# A nanobody on the loops of a tyrosine phosphatase domain

The surface we are looking at is made mostly of loops, with helices at its edges, and it mixes lysines and arginines with aromatic and aliphatic side chains. It belongs to a tyrosine-protein phosphatase domain-containing protein from Spirurina, and a nanobody covers it with its three binding loops, CDR1 to CDR3.

Target sequence: MNDWESLLLFVANIALRNQMKGRKSATRKKSGTDIKSNPKQPNVAKCQANARTEVERWVRRALEKGVGGLREEFLSLKRYIPEGMTTNAFQGTFESGKSRYKDVPCQDKYRVVLRWPGVTEDYIHANYIATPINEKRFICTQGPMPNSVLDFWHMVVQEESDSIVMLTNTIEKGLNKCEQYWPNDAGQTVSFGDITVSNMAVPYYKLLQYDGAIKLV

Starting nanobody: QVQLQESGGGLVQPGGSLRLSCAASGLLSRNYVMSWYRQAPGKERELVATTSSFSSSTQYADSVKGRFTISRDNAKNTVSLQMNSLKPEDTAVYYCNLLEDSPFDDEEYWGQGTQVTVSS

A model of the two together, with the target as the first chain:
Amino acid sequence: MNDWESLLLFVANIALRNQMKGRKSATRKKSGTDIKSNPKQPNVAKCQANARTEVERWVRRALEKGVGGLREEFLSLKRYIPEGMTTNAFQGTFESGKSRYKDVPCQDKYRVVLRWPGVTEDYIHANYIATPINEKRFICTQGPMPNSVLDFWHMVVQEESDSIVMLTNTIEKGLNKCEQYWPNDAGQTVSFGDITVSNMAVPYYKLLQYDGAIKLV
Amino acid sequence: QVQLQESGGGLVQPGGSLRLSCAASGLLSRNYVMSWYRQAPGKERELVATTSSFSSSTQYADSVKGRFTISRDNAKNTVSLQMNSLKPEDTAVYYCNLLEDSPFDDEEYWGQGTQVTVSS
């Protein structure tokens, strides 16, 4: 279980983004500090055992609650705005069509800031989500829109994400929920600016290749 | 809260035309589906025509194809239904319907209805 890289988390309905606990820290900034982020993780067997136990707990809890119980738990999460939260970047870019929902803001403090050469607009509707040991363990974002698919791939490459968890269909009830941001057919390749994405066609998930390998779940 | 304002109903002779309009306000998303439904006395409400804010696709009930045309104005969040070659069978209360994309459950809204009567 490697968790050294950001996991890119897709939340099509963005319902969870601002409700999660995030660190208020600045984004990673010490570029020269390459502290043993590399190759070997001691105690891999112990880490795997702990992960299996936690997955079993999570599954047991979900099964005991059932679909109805899980839905109730989700609905009990209200749009709580923490003290001191600002959303200036979201508000300043909403009319340009970068965000799907007027009532689902993205916090300035934890937003992903795009830093791609030659691109002046730095907004994408996405937040970092922390774990106790990694301030940028996850990114929660909306399903890409026609005008933000390129921004999405810029973010994936910039953040060196290794996995995308897609929690929506592209169309639901006649509504467009997410663009087809990836090549759907096995062996298909699509370019987004200077990023090339290939569908590598594996049995359990879509494997996309760009400047590395990424799993689409 | 989304509000729908319908207009354009009335009494018309067979073979005549009417244009219905529905304007939406209070939308939280740019992504929605607008539809016209109708309900004749003693009958269930039925879909007449549908259009999406995101695509140019339209769909019509078989009973109105070729006679009715749905169109939209995205700048005003308004849809219209041009009804030509009206028949007595088209007599009904016509309702505007909007399904709005939402981060939780998609929200469905109904207008108050406007009466269309086709009678000599």

Every structure and verdict here comes from computation, not from measured binding. Residues are numbered sequentially along each chain, without an antibody numbering scheme. Substitutions are always in the nanobody, and each variant is built on and compared with the working design, the best so far.

## The rim of the site

We begin with Ser52Thr+Phe104Glu. Ser52 has no steady partner, while Phe104 rests on target Phe74. The pair is predicted to be neutral, so the starting design stays. Thr52 finds no partner either; Glu104 keeps the contact and forms a salt bridge with target Lys78, perhaps trading hydrophobic burial for charge pairing.

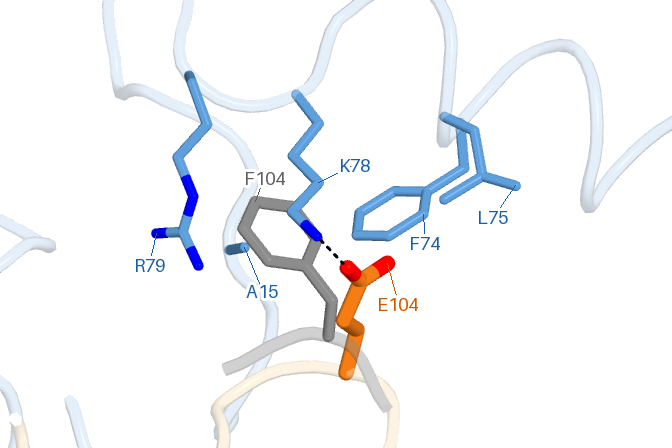
Phe104Glu near target Phe74 and Lys78, with the old side chain gray, the new one orange and target residues blue. Only one of the repeated predictions is pictured each time, with dashes for its possible hydrogen bonds; only those that persist from model to model count as bonds in the text.

Phe54Leu replaces a CDR2 ring that lies against target Asn176. Predicted binding hardly changes, and we keep phenylalanine. Leucine makes no steady contact, which suggests the ring contributes little here.

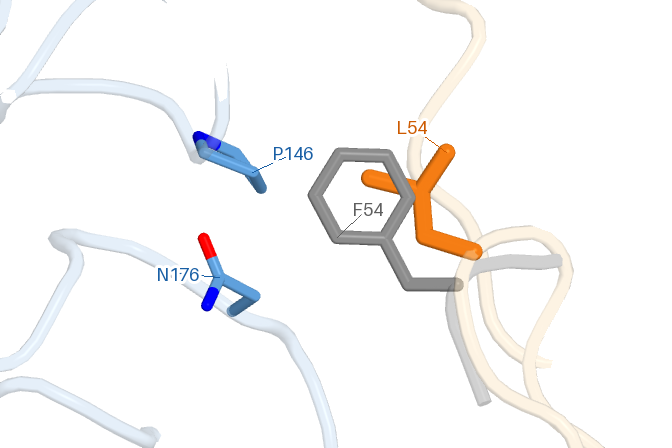
Phe54Leu beside target Pro146 and Asn176.

## Around target Arg100 and Asn176

Next comes Asn31Leu+Ser102Gly. Asn31 hydrogen-bonds to the backbone of target Asn176, and Ser102 only grazes target Tyr101 and Lys177. This variant is a poorer predicted binder. Gly102 gains a backbone hydrogen bond to Lys177, but Leu31 merely brushes target Arg100 and Asn176. Losing a polar group at 31 may be the cost.

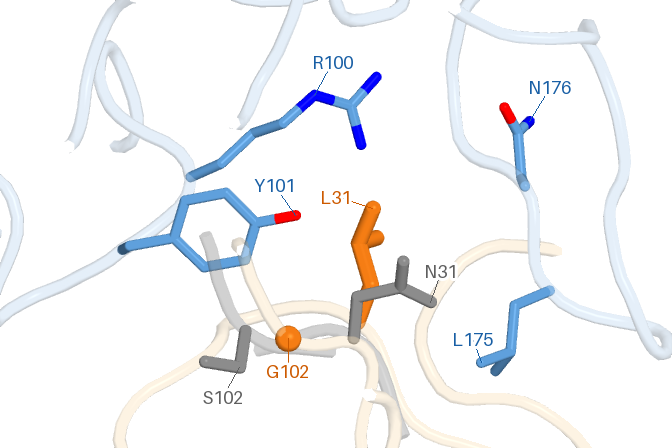
Asn31Leu+Ser102Gly with target Arg100, Tyr101 and Asn176.

Asn31Thr changes that same partner of target Asn176, this time alone. It is predicted to be beneficial and enters the working design. Threonine hydrogen-bonds to target Arg100 while resting against Asn176, so this short polar side chain seems to link both loops. Nanobody Arg30 also shifts, leaving target Glu95 for Gly97 and the Ser99 backbone.

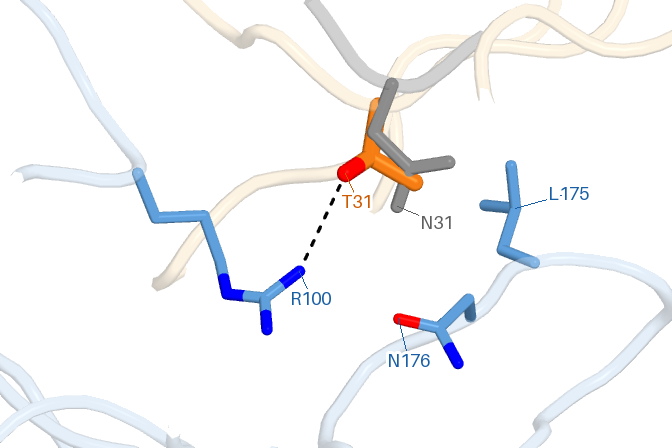
Asn31Thr with target Arg100, Leu175 and Asn176.

## Along CDR3

In Pro103Arg+Asp106Arg, the proline touches target Tyr101 and Val104, and the aspartate touches target Leu175 and pairs with Lys177. The change is expected to hurt. Arg103 keeps only Val104, and Arg106 reaches target Lys173 but loses the salt bridge. Added positive charge probably suits this lysine-rich patch poorly.

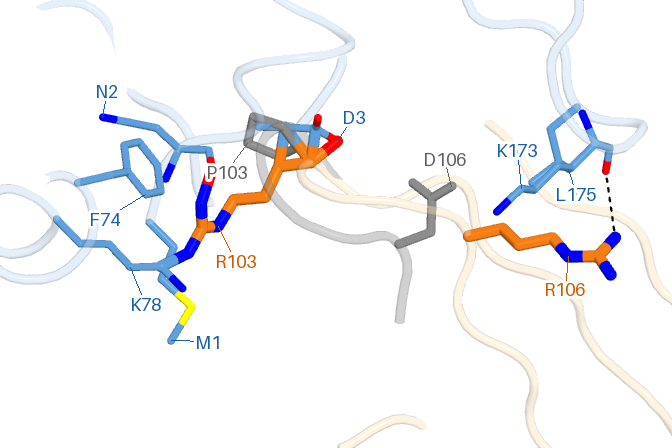
Pro103Arg+Asp106Arg near target Lys78, Lys173 and Leu175.

Ser102His+Asp105Gly replaces the lightly engaged serine and an aspartate that forms a salt bridge with target Arg71. Together they are expected to help, and both are carried forward. His102 lies against target Asp103 and hydrogen-bonds to it, while Gly105 has no steady contact. The new bond is a plausible cause, though glycine may also let the loop settle.

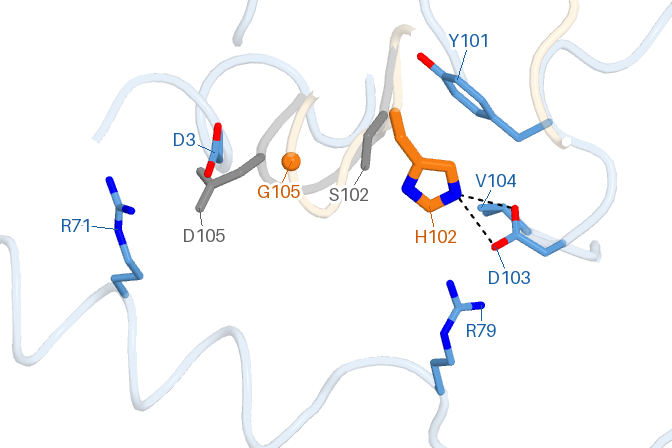
Ser102His+Asp105Gly with target Arg71, Tyr101 and Asp103.

## From target Phe74 to Asp103

Now take Leu28Lys+Arg30Asn. Leu28 touches target Asp103 and bonds backbone to backbone with Lys102. Arg30 stretches along target Phe94, Gly97 and Met145, hydrogen-bonding to the backbones of Phe94, Ser99 and Arg100. The result is computed to be unfavorable. Lys28 loses Asp103, and Asn30, probably too short, loses Gly97, Met145 and the bond to Phe94.

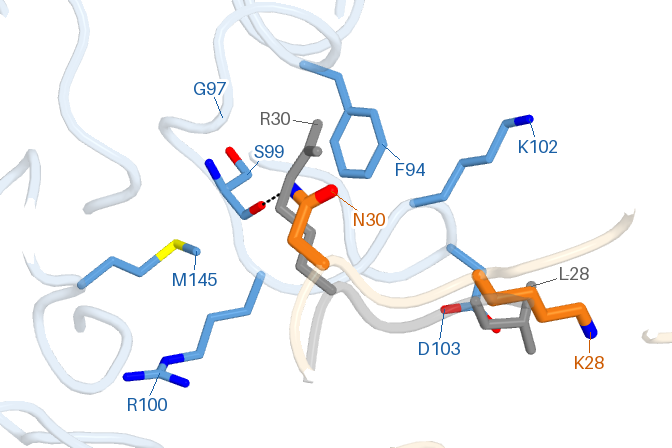
Leu28Lys+Arg30Asn with target Phe94, Lys102, Asp103 and Met145.

Pro103Val+Phe104Ser alters the proline on target Tyr101 and the ring now lying across target Phe74, Lys78 and Arg79. It is predicted to destabilize the complex. Valine keeps Tyr101 and adds target Val104, but serine scarcely reaches Lys78. Lost proline rigidity or an uncompensated loss of contact at 104 could be responsible.

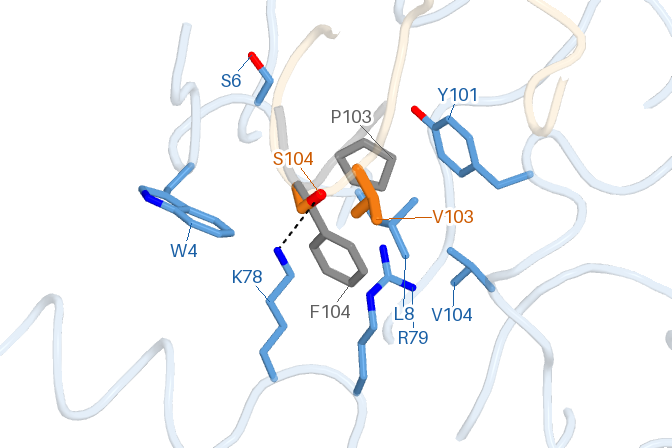
Pro103Val+Phe104Ser near target Lys78, Arg79, Tyr101 and Val104.

Arg30Tyr+Pro103His changes both the arginine along target Phe94 and the proline on target Tyr101. This is predicted to be strongly deleterious. Tyr30 keeps most of arginine's contacts but not the bond to target Ser99. His103 bonds to target Arg79, which nanobody Phe104 no longer touches. These modest shifts do not readily explain so large a drop.

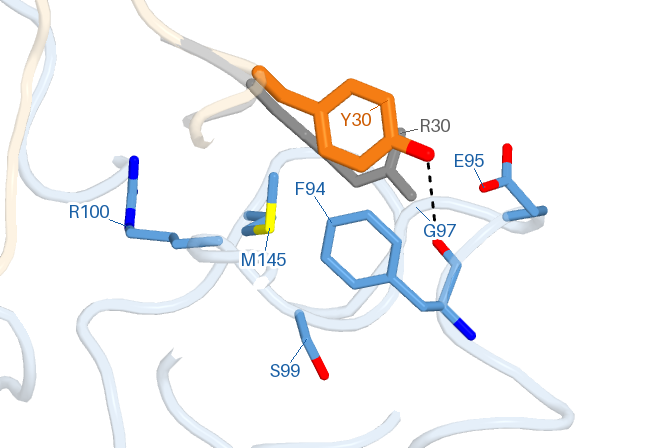
Arg30Tyr with target Phe94, Gly97, Ser99 and Met145.

## Around target Leu175

Val33Asp+Leu99Phe replaces two aliphatic side chains that both meet target Leu175. The outcome is a poorer predicted binder. Both newcomers still touch Leu175, although nanobody Asp101 no longer does. A carboxylate beside a leucine is probably costly, and the larger ring may crowd the spot.

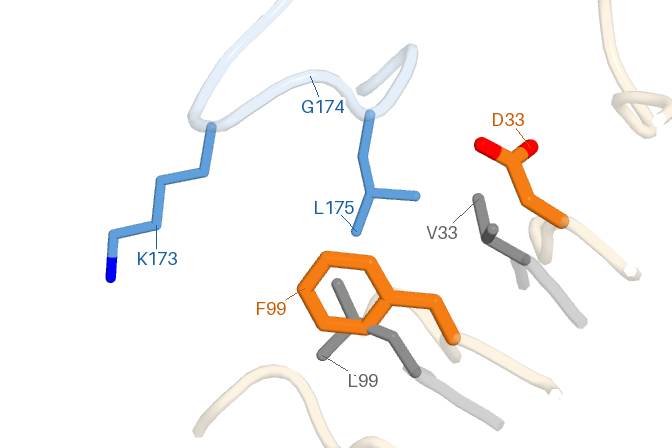
Val33Asp+Leu99Phe with target Lys173, Gly174 and Leu175.

## Across the target's loops

Arg30Ile+Pro103Thr returns to the residues that cover target Phe94 and Tyr101, respectively. It is expected to hurt badly. Ile30 retains only target Met145 and the backbone bond with Arg100, while Thr103 keeps Tyr101 and adds target Leu7 and Leu9. Isoleucine lacks arginine's reach and side-chain hydrogen bonding, which likely accounts for part of the loss.

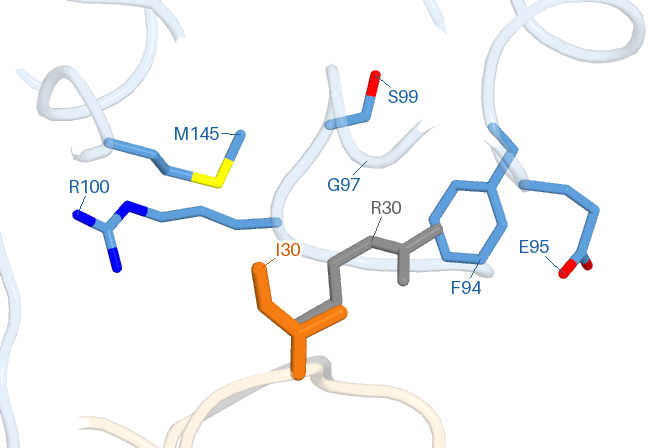
Arg30Ile with target Phe94, Ser99, Arg100 and Met145.

In Leu27Trp+Asp106Pro, the leucine only skims target Lys102, and the aspartate engages target Leu175 and Lys177. The pair is computed to be unfavorable. Trp27 gains contact with target Phe94 and Lys102, but nanobody Leu28 and Ser29 lose their hold. Pro106 touches only target Lys173. Either a displaced CDR1 or the missing salt bridge could explain it.

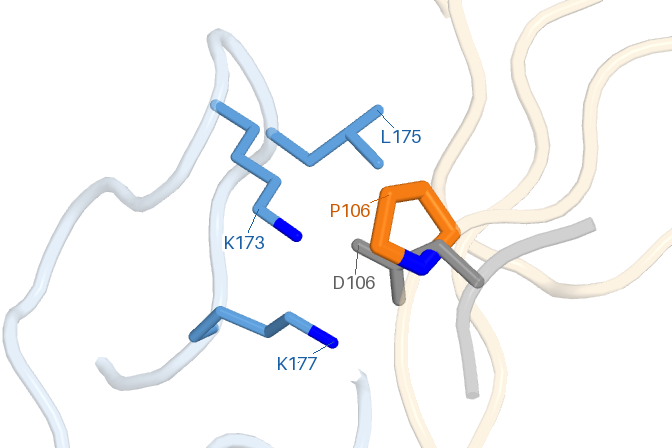
Asp106Pro with target Lys173, Leu175 and Lys177.

Arg30Tyr+Asp101Ser combines tyrosine at the target Phe94 patch with the loss of an aspartate that bonds to target Tyr101, touches Leu175 and pairs with Lys177. It is predicted to be deleterious. Tyr30 bonds to the backbone of target Glu95 instead of Ser99. Ser101 hydrogen-bonds to Tyr101 and Lys177 but offers no charge. The drop is smaller than with Arg30Tyr+Pro103His, hinting that replacing the proline matters there.

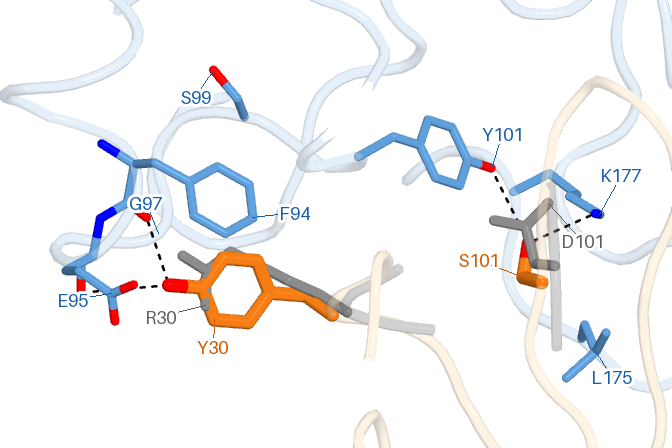
Arg30Tyr+Asp101Ser with target Phe94, Glu95, Tyr101 and Lys177.

Leu28Ile+His102Tyr changes two residues in contact with target Asp103, the histidine through a hydrogen bond. The variant is a much poorer predicted binder. Ile28 preserves leucine's contacts, whereas Tyr102 only brushes target Tyr101, Asp103 and Lys177. Suspicion falls on the lost histidine bond.

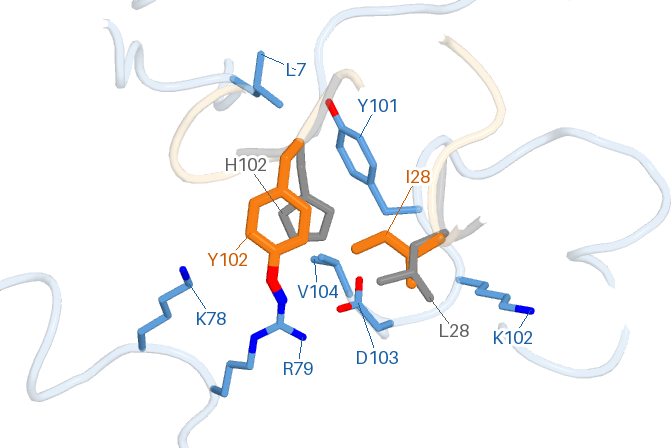
Leu28Ile+His102Tyr with target Tyr101, Lys102 and Asp103.

Thr31Asn restores the original residue in place of the threonine linking target Arg100 and Asn176. It is predicted to destabilize the complex sharply. Asparagine bonds to the Asn176 backbone again but leaves Arg100, and nanobody Arg30 loses target Gly97, Met145 and its backbone bond with Arg100. Threonine thus appears to position its neighbor too.

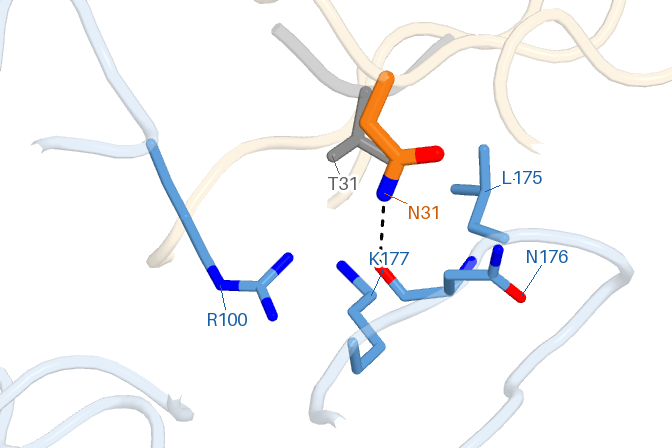
Thr31Asn with target Arg100, Leu175 and Asn176.

## The CDR3 tip and the CDR1 loop

Phe104Glu, now alone, removes the ring from target Phe74, Lys78 and Arg79. The prediction is neutral, and phenylalanine stays. Glutamate engages only Lys78, where its salt bridge apparently offsets the lost contacts.

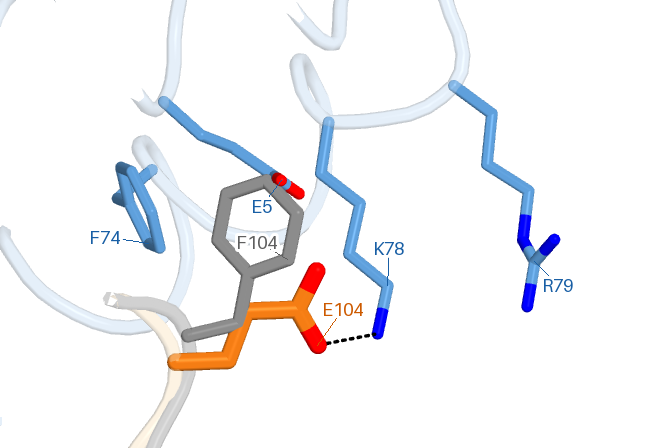
Phe104Glu with target Phe74, Lys78 and Arg79.

Ser29Pro+His102Tyr replaces a serine lying against target Tyr101 and the histidine bonded to target Asp103. The pair is computed to be highly unfavorable. The complex cannot be modelled reliably, so we cannot read new contacts. Both variants carrying Tyr102 fare very poorly, though proline may also distort CDR1.

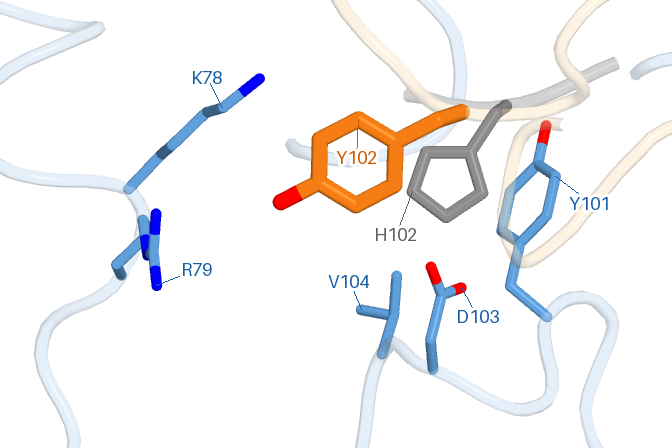
His102Tyr near target Tyr101, Asp103 and Val104.

## Between target Met145 and Asn176

Consider Tyr32Trp+Phe54Leu. Tyr32 only grazes target Leu175, while Phe54 now meets both Leu175 and Asn176. The pair is predicted to stabilize the complex and joins the working design. Trp32 still makes little contact, and Leu54 sits against target Met145 and Asn176. Nanobody Thr31 gains target Leu175, Val33 gains Gly174, and Ser52 hydrogen-bonds to Asn176. The loops may be seated more closely, but Phe54Leu's earlier neutral result comes from a different background, so neither substitution can claim the credit.

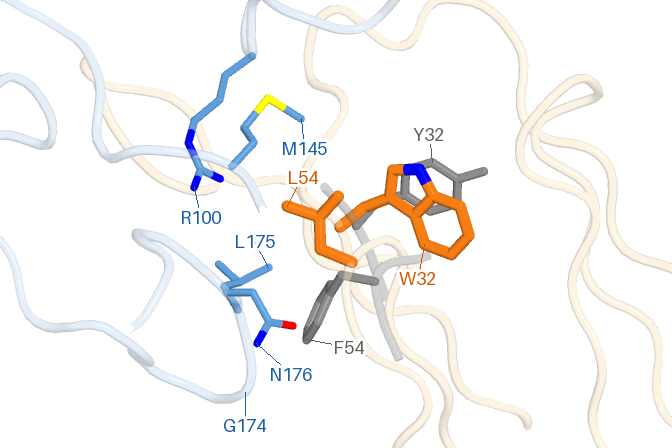
Tyr32Trp+Phe54Leu with target Met145, Gly174, Leu175 and Asn176.

## The whole interface

The best design overall carries Asn31Thr+Tyr32Trp+Phe54Leu+Ser102His+Asp105Gly. It is a far better predicted binder than the start, with a confidently modelled interface.

Final nanobody: QVQLQESGGGLVQPGGSLRLSCAASGLLSRTWVMSWYRQAPGKERELVATTSSLSSSTQYADSVKGRFTISRDNAKNTVSLQMNSLKPEDTAVYYCNLLEDHPFGDEEYWGQGTQVTVSS

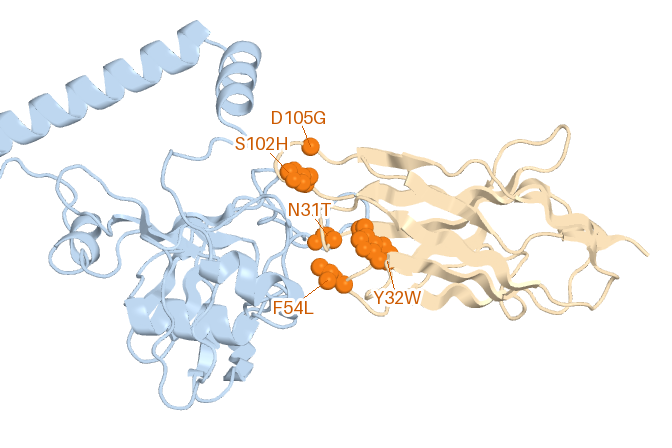
The final complex, with the target pale blue, the nanobody pale orange and side chains that differ from the start as orange spheres.

So what does this target want? The predictions most clearly favor threonine at nanobody position 31, a small polar residue joining target Arg100 and Asn176. Other preferences rest on paired substitutions and are less certain. They point to a long, hydrogen-bonding arginine at 30 along target Phe94 and Ser99, histidine at 102 for target Asp103, and proline at 103 against target Tyr101. They also favor aspartates at 101 and 106 for target Lys177, and aliphatic residues at 33 and 99 around target Leu175. Trp32 with Leu54 is favored as a pair, as is Gly105 with His102, while position 104 accepts phenylalanine or glutamate.

The predictions argue against asparagine at 31, tyrosine at 102, replacing Arg30 or Pro103, putting charge at 33, and removing the acids that face target Lys177.